# Shaping a nanobody against a Helicobacter RelE/ParE family toxin

Target sequence: MQLEIQAPAFKEIQKDFDRKTQEQIIEKLAYFAQNYESIIQTKNVEKLQNSDVYKYRLSLDIRAIFITYYEYENGIIVILSVTSRQNAYKSTKMQKYENLANDFLKSHKTPKKEIK

Starting nanobody sequence: QVQLVESGGGLVQAGGSLRLSCAASGRGFSLYSVGWFRQAPGKEREIVGAILAYRTRAYYADSVRGRVTISRDYAQNTVYLQMNSLKPEDTAVYYCAAVEPTTGTVLVYPSDYDYWGQGTQVTVSS

In silico complex, binder last:
Amino acid sequence: MQLEIQAPAFKEIQKDFDRKTQEQIIEKLAYFAQNYESIIQTKNVEKLQNSDVYKYRLSLDIRAIFITYYEYENGIIVILSVTSRQNAYKSTKMQKYENLANDFLKSHKTPKKEIK
Amino acid sequence: QVQLVESGGGLVQAGGSLRLSCAASGRGFSLYSVGWFRQAPGKEREIVGAILAYRTRAYYADSVRGRVTISRDYAQNTVYLQMNSLKPEDTAVYYCAAVEPTTGTVLVYPSDYDYWGQGTQVTVSS
């Protein structure tokens, strides 16, 4: 799987975590993308209720909120948010995650064969 | 704070392949966007491709699309440029460059990058 961290999620990573933790977040997300098929089957990934939005446990206290999007031969893990465990489970955040997912999908409605 | 060293250049016949390496020293390289540039004699330095800190999918210049692949090894602090189907016009000094991103834009100009390697020569003979 390819990895794409959306601009709002990247801003959260820069703002909310120290530099060492930012490095760990990026490296763990890259590892998740490389090992998607095995990790998706674990308890570290769960589907958020009534949506195609998923949560991935980066650490005890950190969650990545993501969707998957498929372009021809390859899938993309699209990171919508990286936040605390507490925030990731708040019902008030579900609309935010759905809006972020829809914003990505609007810009990617037609599958592409080439990477730019 | 980061230092970059390219390696893997050399002489190769047309149609051949080379893998260039950009090894980084210093902490936090995983947070850097990395670009590969090349400069042929008498020409300006031009983008070959770039891999941003927040994605694994790379950007490629049209002149090399389909023939090159950029990949990143986080454990080794190294970014690779795999070049296949090499042509005499690919002859150049190849540079890697790095910048700590403040926005999510694709970085295609040399002035977008803060840190540069010394370069490695690639020569493609007919």
């Amino acid at each position: 799987m390819q990895l794409e961290i959306q601009a709002p999620a990247f801003k959260e990573i820069q703002k909310d975590f120290d530099r060492k933790t930012q490095e760990q977040i990026i490296e763990k997300l890259a590892y998740f993308a490389q090992n998607y098929e095995s990790i998706i089957q674990t308890k570290n990934v769960e589907k958020l209720q009534n949506s195609d939005v998923y949560k991935y446990r980066l650490s005890l206290d950190i969650r990545a909120i993501f969707i998957t999007y498929y372009e021809y031969e390859n899938g993309i893990i699209v990171i919508l948010s990286v936040t605390s465990r507490q925030n990731a489970y708040k019902s008030t955040k579900m609309q935010k995650y759905e809006n972020l997912a829809n914003d990505f999908l609007k810009s990617h409605k037609t599958p592409k064969k080439e990477i730019k | 704070q980061v230092q970059l060293v390219e390696s893997g250049g050399g002489l190769v016949q047309a149609g051949g392949s080379l893998r260039l390496s950009c090894a980084a020293s210093g902490r936090g390289f995983s947070l850097y966007s990395v670009g590969w540039f090349r400069q042929a004699p008498g020409k300006e330095r031009e983008i070959v491709g770039a891999i941003l800190a927040y994605r694994t999918r790379a950007y490629y210049a049209d002149s090399v699309r389909g023939r090159v692949t950029i990949s990143r090894d986080y454990a080794q602090n190294t970014v690779y440029l795999q070049m296949n189907s090499l042509k005499p016009e690919d002859t150049a000094v190849y540079y890697c460059a790095a910048v700590e991103p403040t926005t999510g834009t694709v970085l295609v100009y040399p002035s977008d990058y803060d840190y540069w390697g010394q370069g490695t020569q690639v020569t493609v003979s007919s």

The target is a Helicobacter RelE/ParE family toxin from a type II toxin-antitoxin system. Its site combines a strand, Gln2 to Ile5, with a helical surface that includes Phe10, Arg19, Gln22, Glu23 and Glu27. The nanobody's CDR2 loop pairs with the strand, while CDR1 and CDR3 meet the helices. Numbering is sequential along each chain.

Structures and binding changes alike come from computer prediction, not laboratory measurement. Each mutant is made from and compared with the template, the best design so far.

## 1. Leu31Thr/Glu100Asp

Q: What comes of shortening side chains in both CDR1 and CDR3?

A: Leu31Thr/Glu100Asp is predicted to bind more weakly. In the template, Leu31 rests against target Arg19, Gln22 and Glu23, and Glu100 forms a salt bridge with that arginine. The mutant cannot be placed reliably, and neither replacement can be singled out.

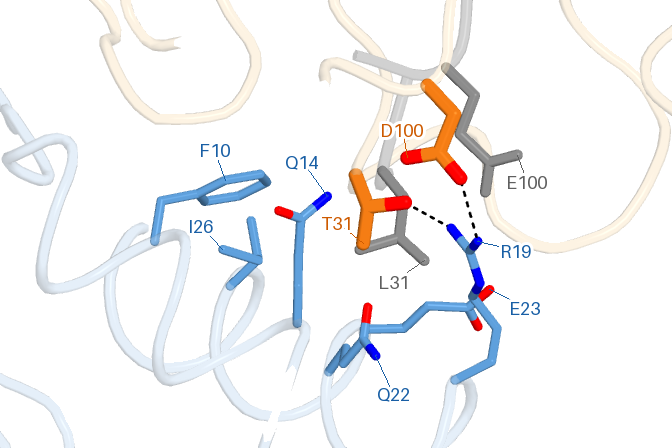
Leu31Thr/Glu100Asp, with old side chains in gray, new ones in orange, and target residues including Arg19, Gln22 and Glu23 in blue. Dashes in these pictures mark polar contacts in a single prediction; the text follows the consensus of the predictions, so the two can differ.

## 2. Thr103Asp

Q: How does an added negative charge in CDR3 fare?

A: Thr103Asp leaves predicted binding about the same, and the template stays. Neither side chain keeps a steady hold on the target, which may explain the indifference.

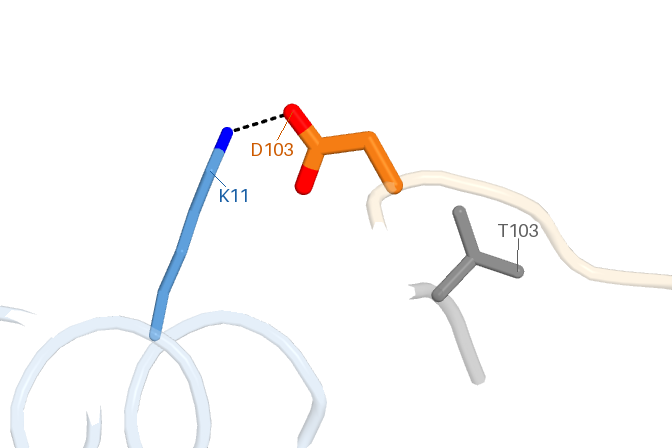
Thr103Asp, shown with target Lys11.

## 3. Ser30Leu/Arg57Phe

Q: What if CDR1 and CDR2 each receive a hydrophobic side chain?

A: Ser30Leu/Arg57Phe comes out behind in the prediction. Ser30 only grazes target Glu23, Ile26 and Glu27, while Arg57 forms salt bridges with target Glu4 and Glu71. Phenylalanine cannot make those bridges, but the mutant's placement is uncertain and either replacement could be responsible.

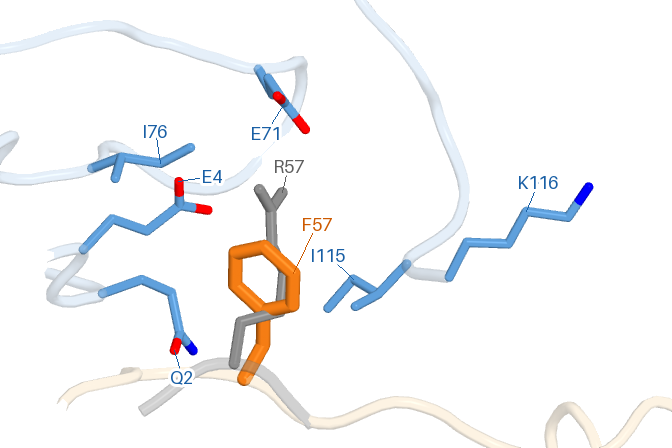
Arg57Phe laid onto the template's pose, with target Gln2, Glu4 and Glu71.

## 4. Arg55Ser

Q: What happens when a long CDR2 arginine becomes a small serine?

A: Arg55Ser is predicted to bind more tightly and becomes the template. Arg55 merely leans on target Glu4, whereas serine hydrogen-bonds to it and to the backbone of target Leu3. These bonds plausibly outweigh the lost contact between framework Tyr74 and target Glu27.

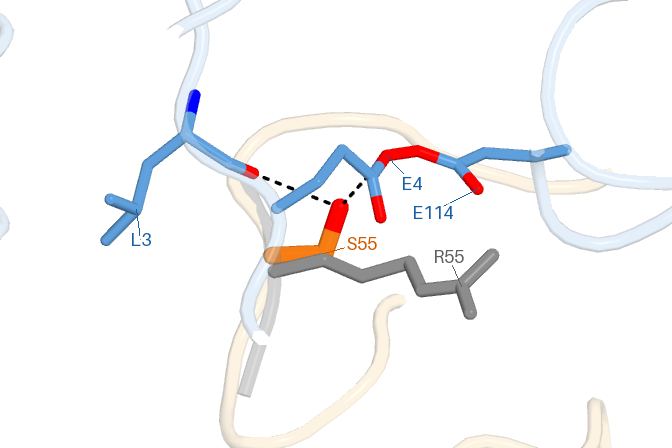
Arg55Ser, with target Leu3 and Glu4.

## 5. Tyr54Trp/Thr102Asn

Q: How does a larger CDR2 ring combine with an amide in CDR3?

A: Tyr54Trp/Thr102Asn is computed to be unfavorable. Tryptophan keeps tyrosine's backbone hydrogen bond to target Ile5 and contact with target Phe10, and adds packing against Ile5. However, Asn102 loses threonine's faint touch on target Gln14, and binder Ser55 loses its bond to target Glu4.

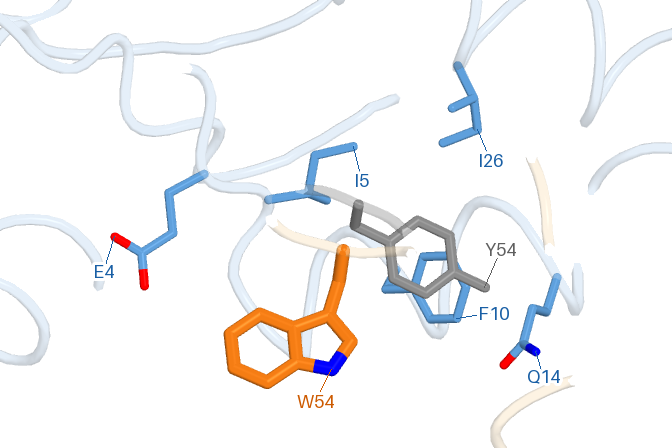
Tyr54Trp, with target Ile5, Phe10 and Gln14.

## 6. Arg57Asp

Q: What does reversing a charge in CDR2 do?

A: Arg57Asp is predicted to impair binding severely. Arg57 bridges to target Glu4 and Glu71 and lies against target Gln2, Ile76 and Thr110. Aspartate probably repels those glutamates, though there is no dependable structure to show it.

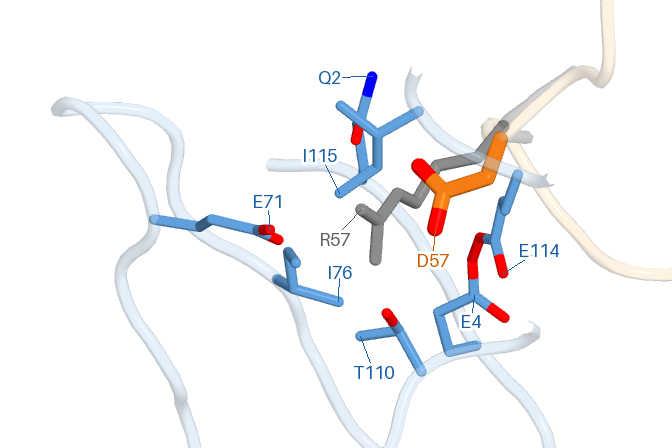
Arg57Asp laid onto the template's pose, with target Glu4, Glu71 and Ile76.

## 7. Tyr54Trp

Q: How does the CDR2 tryptophan do alone?

A: Tyr54Trp comes out behind in the prediction. Tyrosine sits by target Ile5 and Phe10, but this mutant finds no convincing position. The double ring may be too bulky beside the paired backbones.

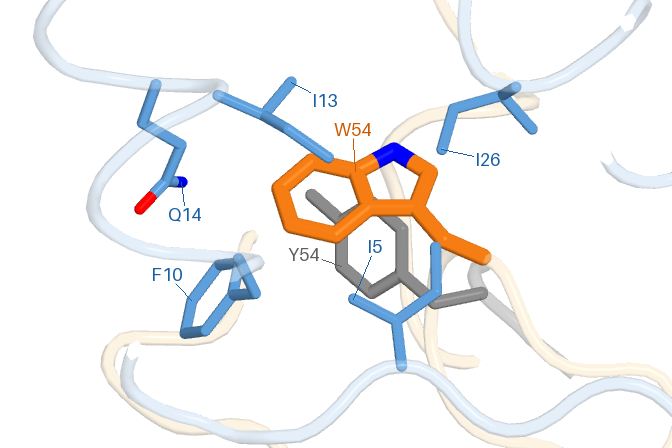
Tyr54Trp, with target Ile5, Phe10 and Ile13.

## 8. Ser55Asn

Q: What if this CDR2 hydroxyl gives way to an amide?

A: Weaker binding is predicted for Ser55Asn. Serine bonds to target Leu3 and Glu4, while the mutant's contacts are unresolved. Asparagine is also polar, but its geometry may not suit those partners.

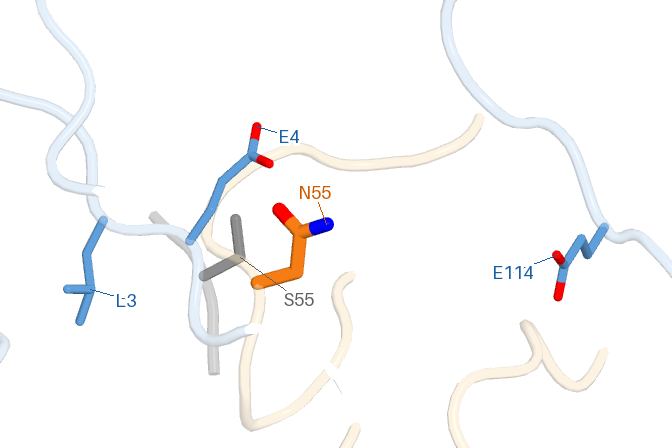
Ser55Asn, with target Leu3 and Glu4.

## 9. Thr56Val

Q: What follows from swapping a hydroxyl for a methyl in CDR2?

A: Thr56Val is computed to be unfavorable. Thr56 nestles against target Leu3 and bonds to its backbone through both main chain and side chain. The mutant's pose is uncertain, but valine has nearly the same shape, which points to the missing hydroxyl.

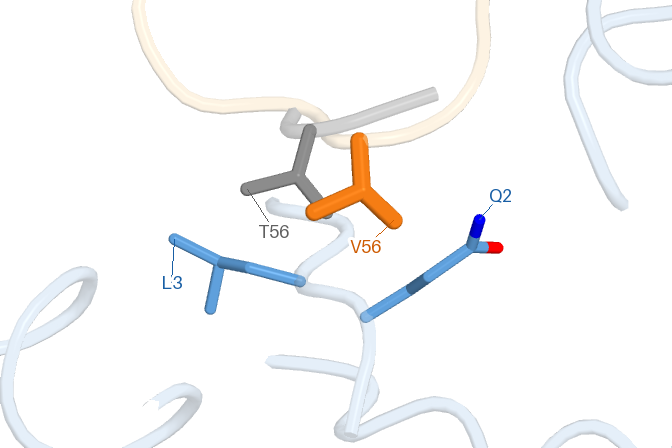
Thr56Val laid onto the template's pose, with target Gln2 and Leu3.

## 10. Arg57Tyr/Glu100Trp

Q: How do aromatic rings fare in place of charges in CDR2 and CDR3?

A: Arg57Tyr/Glu100Trp comes out far behind in the prediction. It removes the salt bridges from Arg57 to target Glu4 and Glu71 and from Glu100 to target Arg19. No reliable arrangement emerges, and the cost cannot be divided between the replacements.

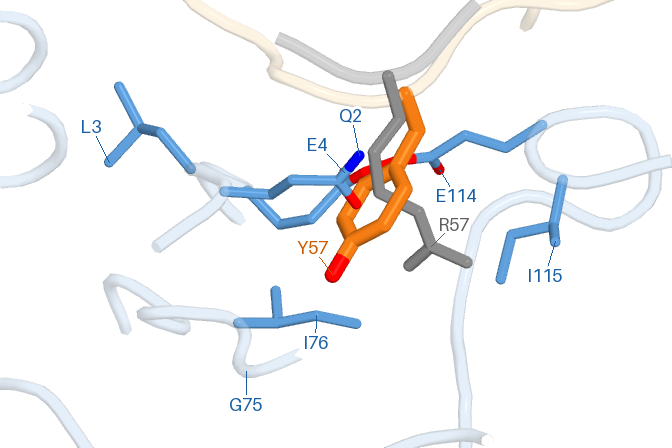
Arg57Tyr laid onto the template's pose, with target Gln2, Leu3 and Glu4.

## 11. Tyr54His

Q: What about a smaller ring at CDR2 position 54?

A: Tyr54His is predicted to improve binding and is carried forward. Histidine keeps the backbone bond to target Ile5 and the packing against target Phe10. Elsewhere, binder Thr56 regains a hydrogen bond to target Gln2, and framework Tyr74 again meets target Glu27. The compact ring may let its neighbors settle.

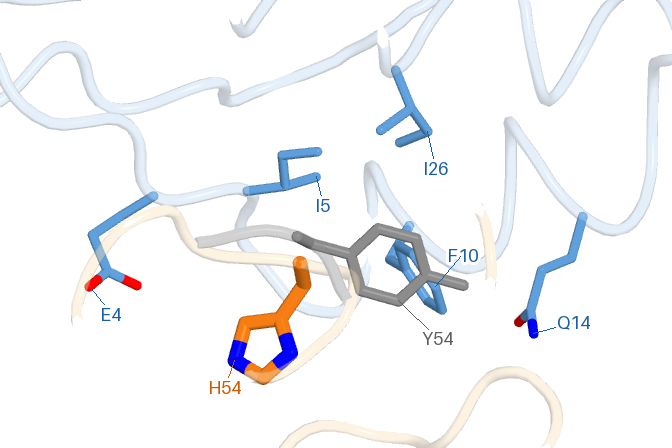
Tyr54His, with target Glu4, Ile5 and Phe10.

## 12. Glu100Tyr

Q: What happens when the CDR3 glutamate becomes tyrosine?

A: Glu100Tyr is predicted to bind more weakly. Glu100 only brushes target Arg19 in this template, whereas tyrosine lies against it and hydrogen-bonds to target Gln22. Despite these and other gains, binder Thr56 and Arg57 let go of target Gln2, and Tyr74 leaves target Glu27. Accommodating the ring may shift the wider interface.

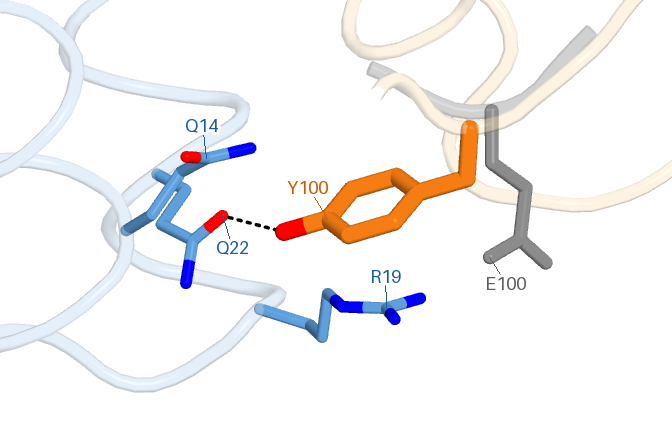
Glu100Tyr, with target Gln14, Arg19 and Gln22.

## 13. Leu31Thr

Q: How does threonine at CDR1 position 31 do alone?

A: Leu31Thr is computed to be unfavorable. Threonine still meets target Gln22 and Glu23, but no longer reaches target Arg19. Leucine's longer hydrocarbon probably covers the nonpolar stems of these side chains better.

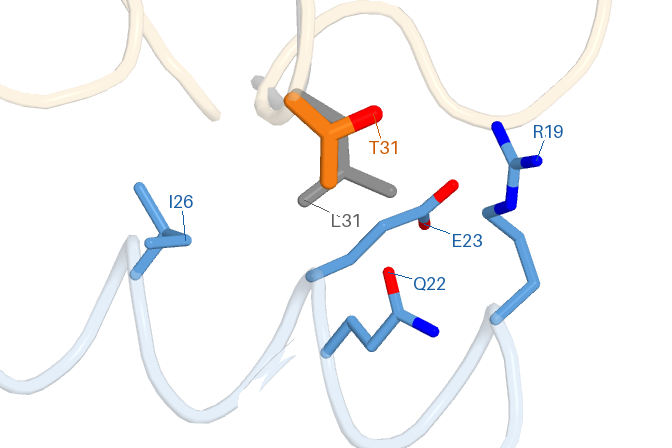
Leu31Thr, with target Arg19, Gln22 and Glu23.

## 14. Thr56Leu

Q: What does a larger, nonpolar residue do at CDR2 position 56?

A: Much weaker binding is predicted for Thr56Leu. Threonine hydrogen-bonds to target Gln2 and Leu3, while the mutant has no trustworthy placement. Like valine, leucine lacks the hydroxyl, and its extra bulk may also disturb the strand pairing.

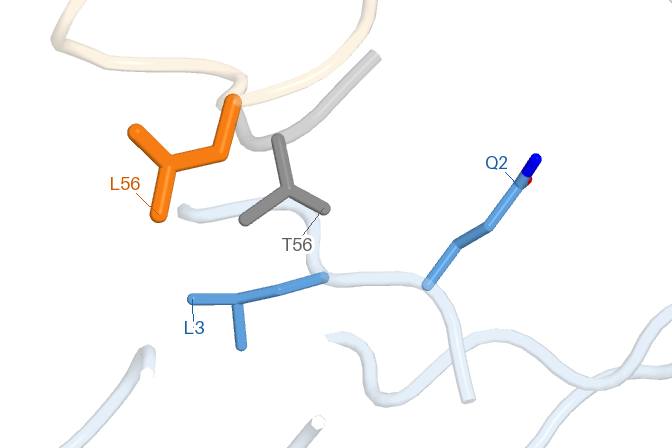
Thr56Leu laid onto the template's pose, with target Gln2 and Leu3.

## 15. Gly28His/Thr103Asp

Q: What if CDR1 gains a ring while CDR3 gains an acid?

A: Gly28His/Thr103Asp comes out ahead in the prediction, and both replacements enter the template. Glycine offers only a backbone bond to target Glu23, whereas histidine hydrogen-bonds to that residue and rests on target Arg19. Binder Ser30 also gains packing against target Glu23, and Pro101 a backbone bond to target Gln14. Asp103 has no lasting contact and was neutral in mutant 2, so His28 is the likelier contributor.

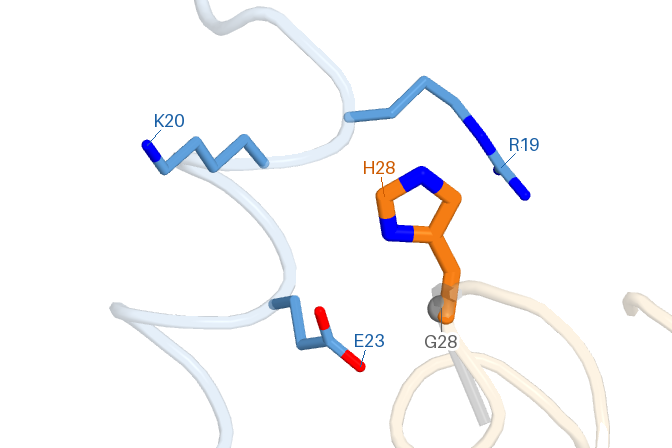
Gly28His, with target Arg19, Lys20 and Glu23.

## 16. Ser55Arg/Arg57Phe

Q: How does CDR2 fare with arginine at 55 and phenylalanine at 57?

A: Ser55Arg/Arg57Phe is predicted to bind more tightly and becomes the template. Arg55 gives up serine's hydrogen bonds but takes over the salt bridge to target Glu4, while Phe57 lies against target Gln2 and Leu3. The bridge to target Glu71 disappears, as does Thr56's bond to target Gln2.

The pair seems to divide the work of charge pairing and packing. Mutant 3 also carries Arg55 and Phe57, however, so its Leu30 or its other differences presumably matter.

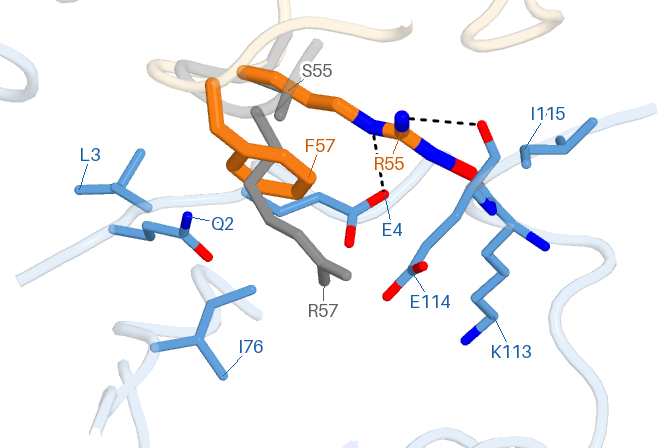
Ser55Arg/Arg57Phe, with target Gln2, Leu3 and Glu4.

## 17. His28Trp

Q: What comes of enlarging the CDR1 ring?

A: His28Trp comes out about level in the prediction and is not kept. Tryptophan spreads over target Arg19, Lys20 and Glu23 but lacks histidine's hydrogen bond to the glutamate. Broader packing may offset the lost bond.

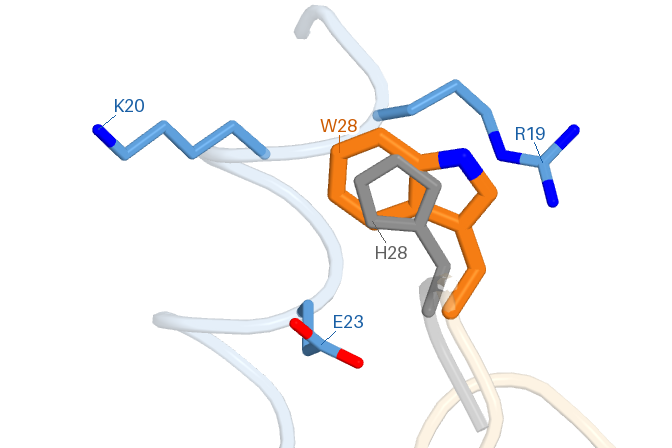
His28Trp, with target Arg19, Lys20 and Glu23.

## 18. Ser30Ile

Q: What does a branched hydrocarbon do at CDR1 position 30?

A: Ser30Ile is predicted to impair binding. Both residues touch target Glu23 and Glu27, and isoleucine also reaches target Ile26. But target Glu27 loses serine's hydrogen bond and its contact with framework Tyr74, suggesting that this acidic patch prefers a small polar partner.

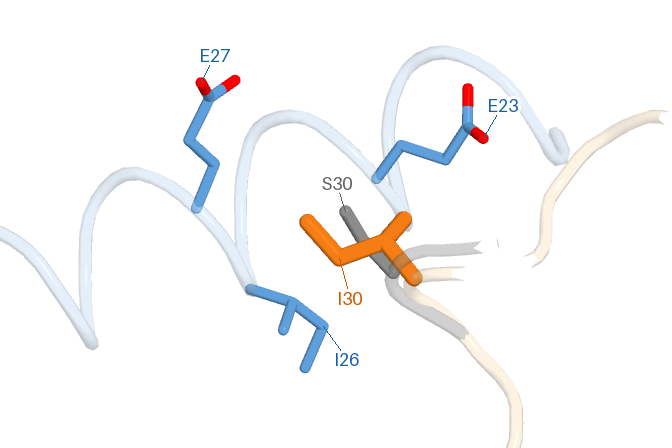
Ser30Ile, with target Glu23, Ile26 and Glu27.

## The resulting design

Mutant 16 is the best design overall. It differs from the start by Gly28His/Tyr54His/Arg57Phe/Thr103Asp, with position 55 back at arginine. It comes out far ahead of the start in the prediction, though confidence in its modelled interface is moderate.

Final sequence: QVQLVESGGGLVQAGGSLRLSCAASGRHFSLYSVGWFRQAPGKEREIVGAILAHRTFAYYADSVRGRVTISRDYAQNTVYLQMNSLKPEDTAVYYCAAVEPTDGTVLVYPSDYDYWGQGTQVTVSS

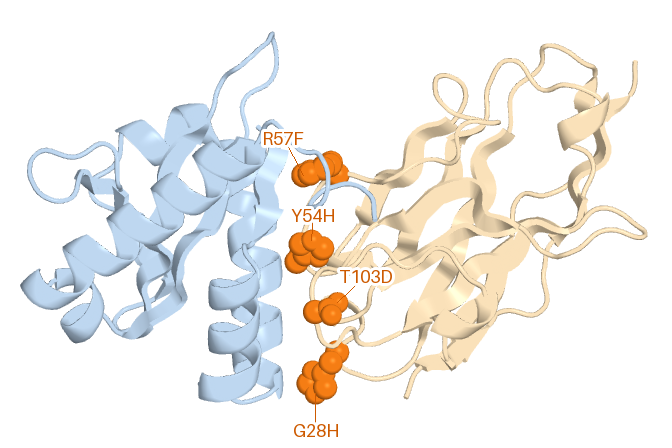
The final complex, with the target in pale blue, the binder in pale orange, and side chains that differ from the start as orange spheres.

## What this target wants from a binder

The predictions favor a CDR2 whose positions 54 and 56 pair with the backbone of target Ile5 and Leu3. They prefer compact histidine at 54 against target Phe10, threonine's hydroxyl at 56, and an arginine that reaches target Glu4. Phenylalanine at 57 is favored alongside Arg55 in the final background.

Along the helices, they favor histidine or tryptophan at 28, serine at 30 facing target Glu27, leucine at 31 for packing, and glutamate at 100 near target Arg19. They disfavor tryptophan at 54, asparagine at 55, aspartate at 57, threonine at 31, aromatic rings at 100, and hydrocarbons in place of the hydroxyls at 30 and 56.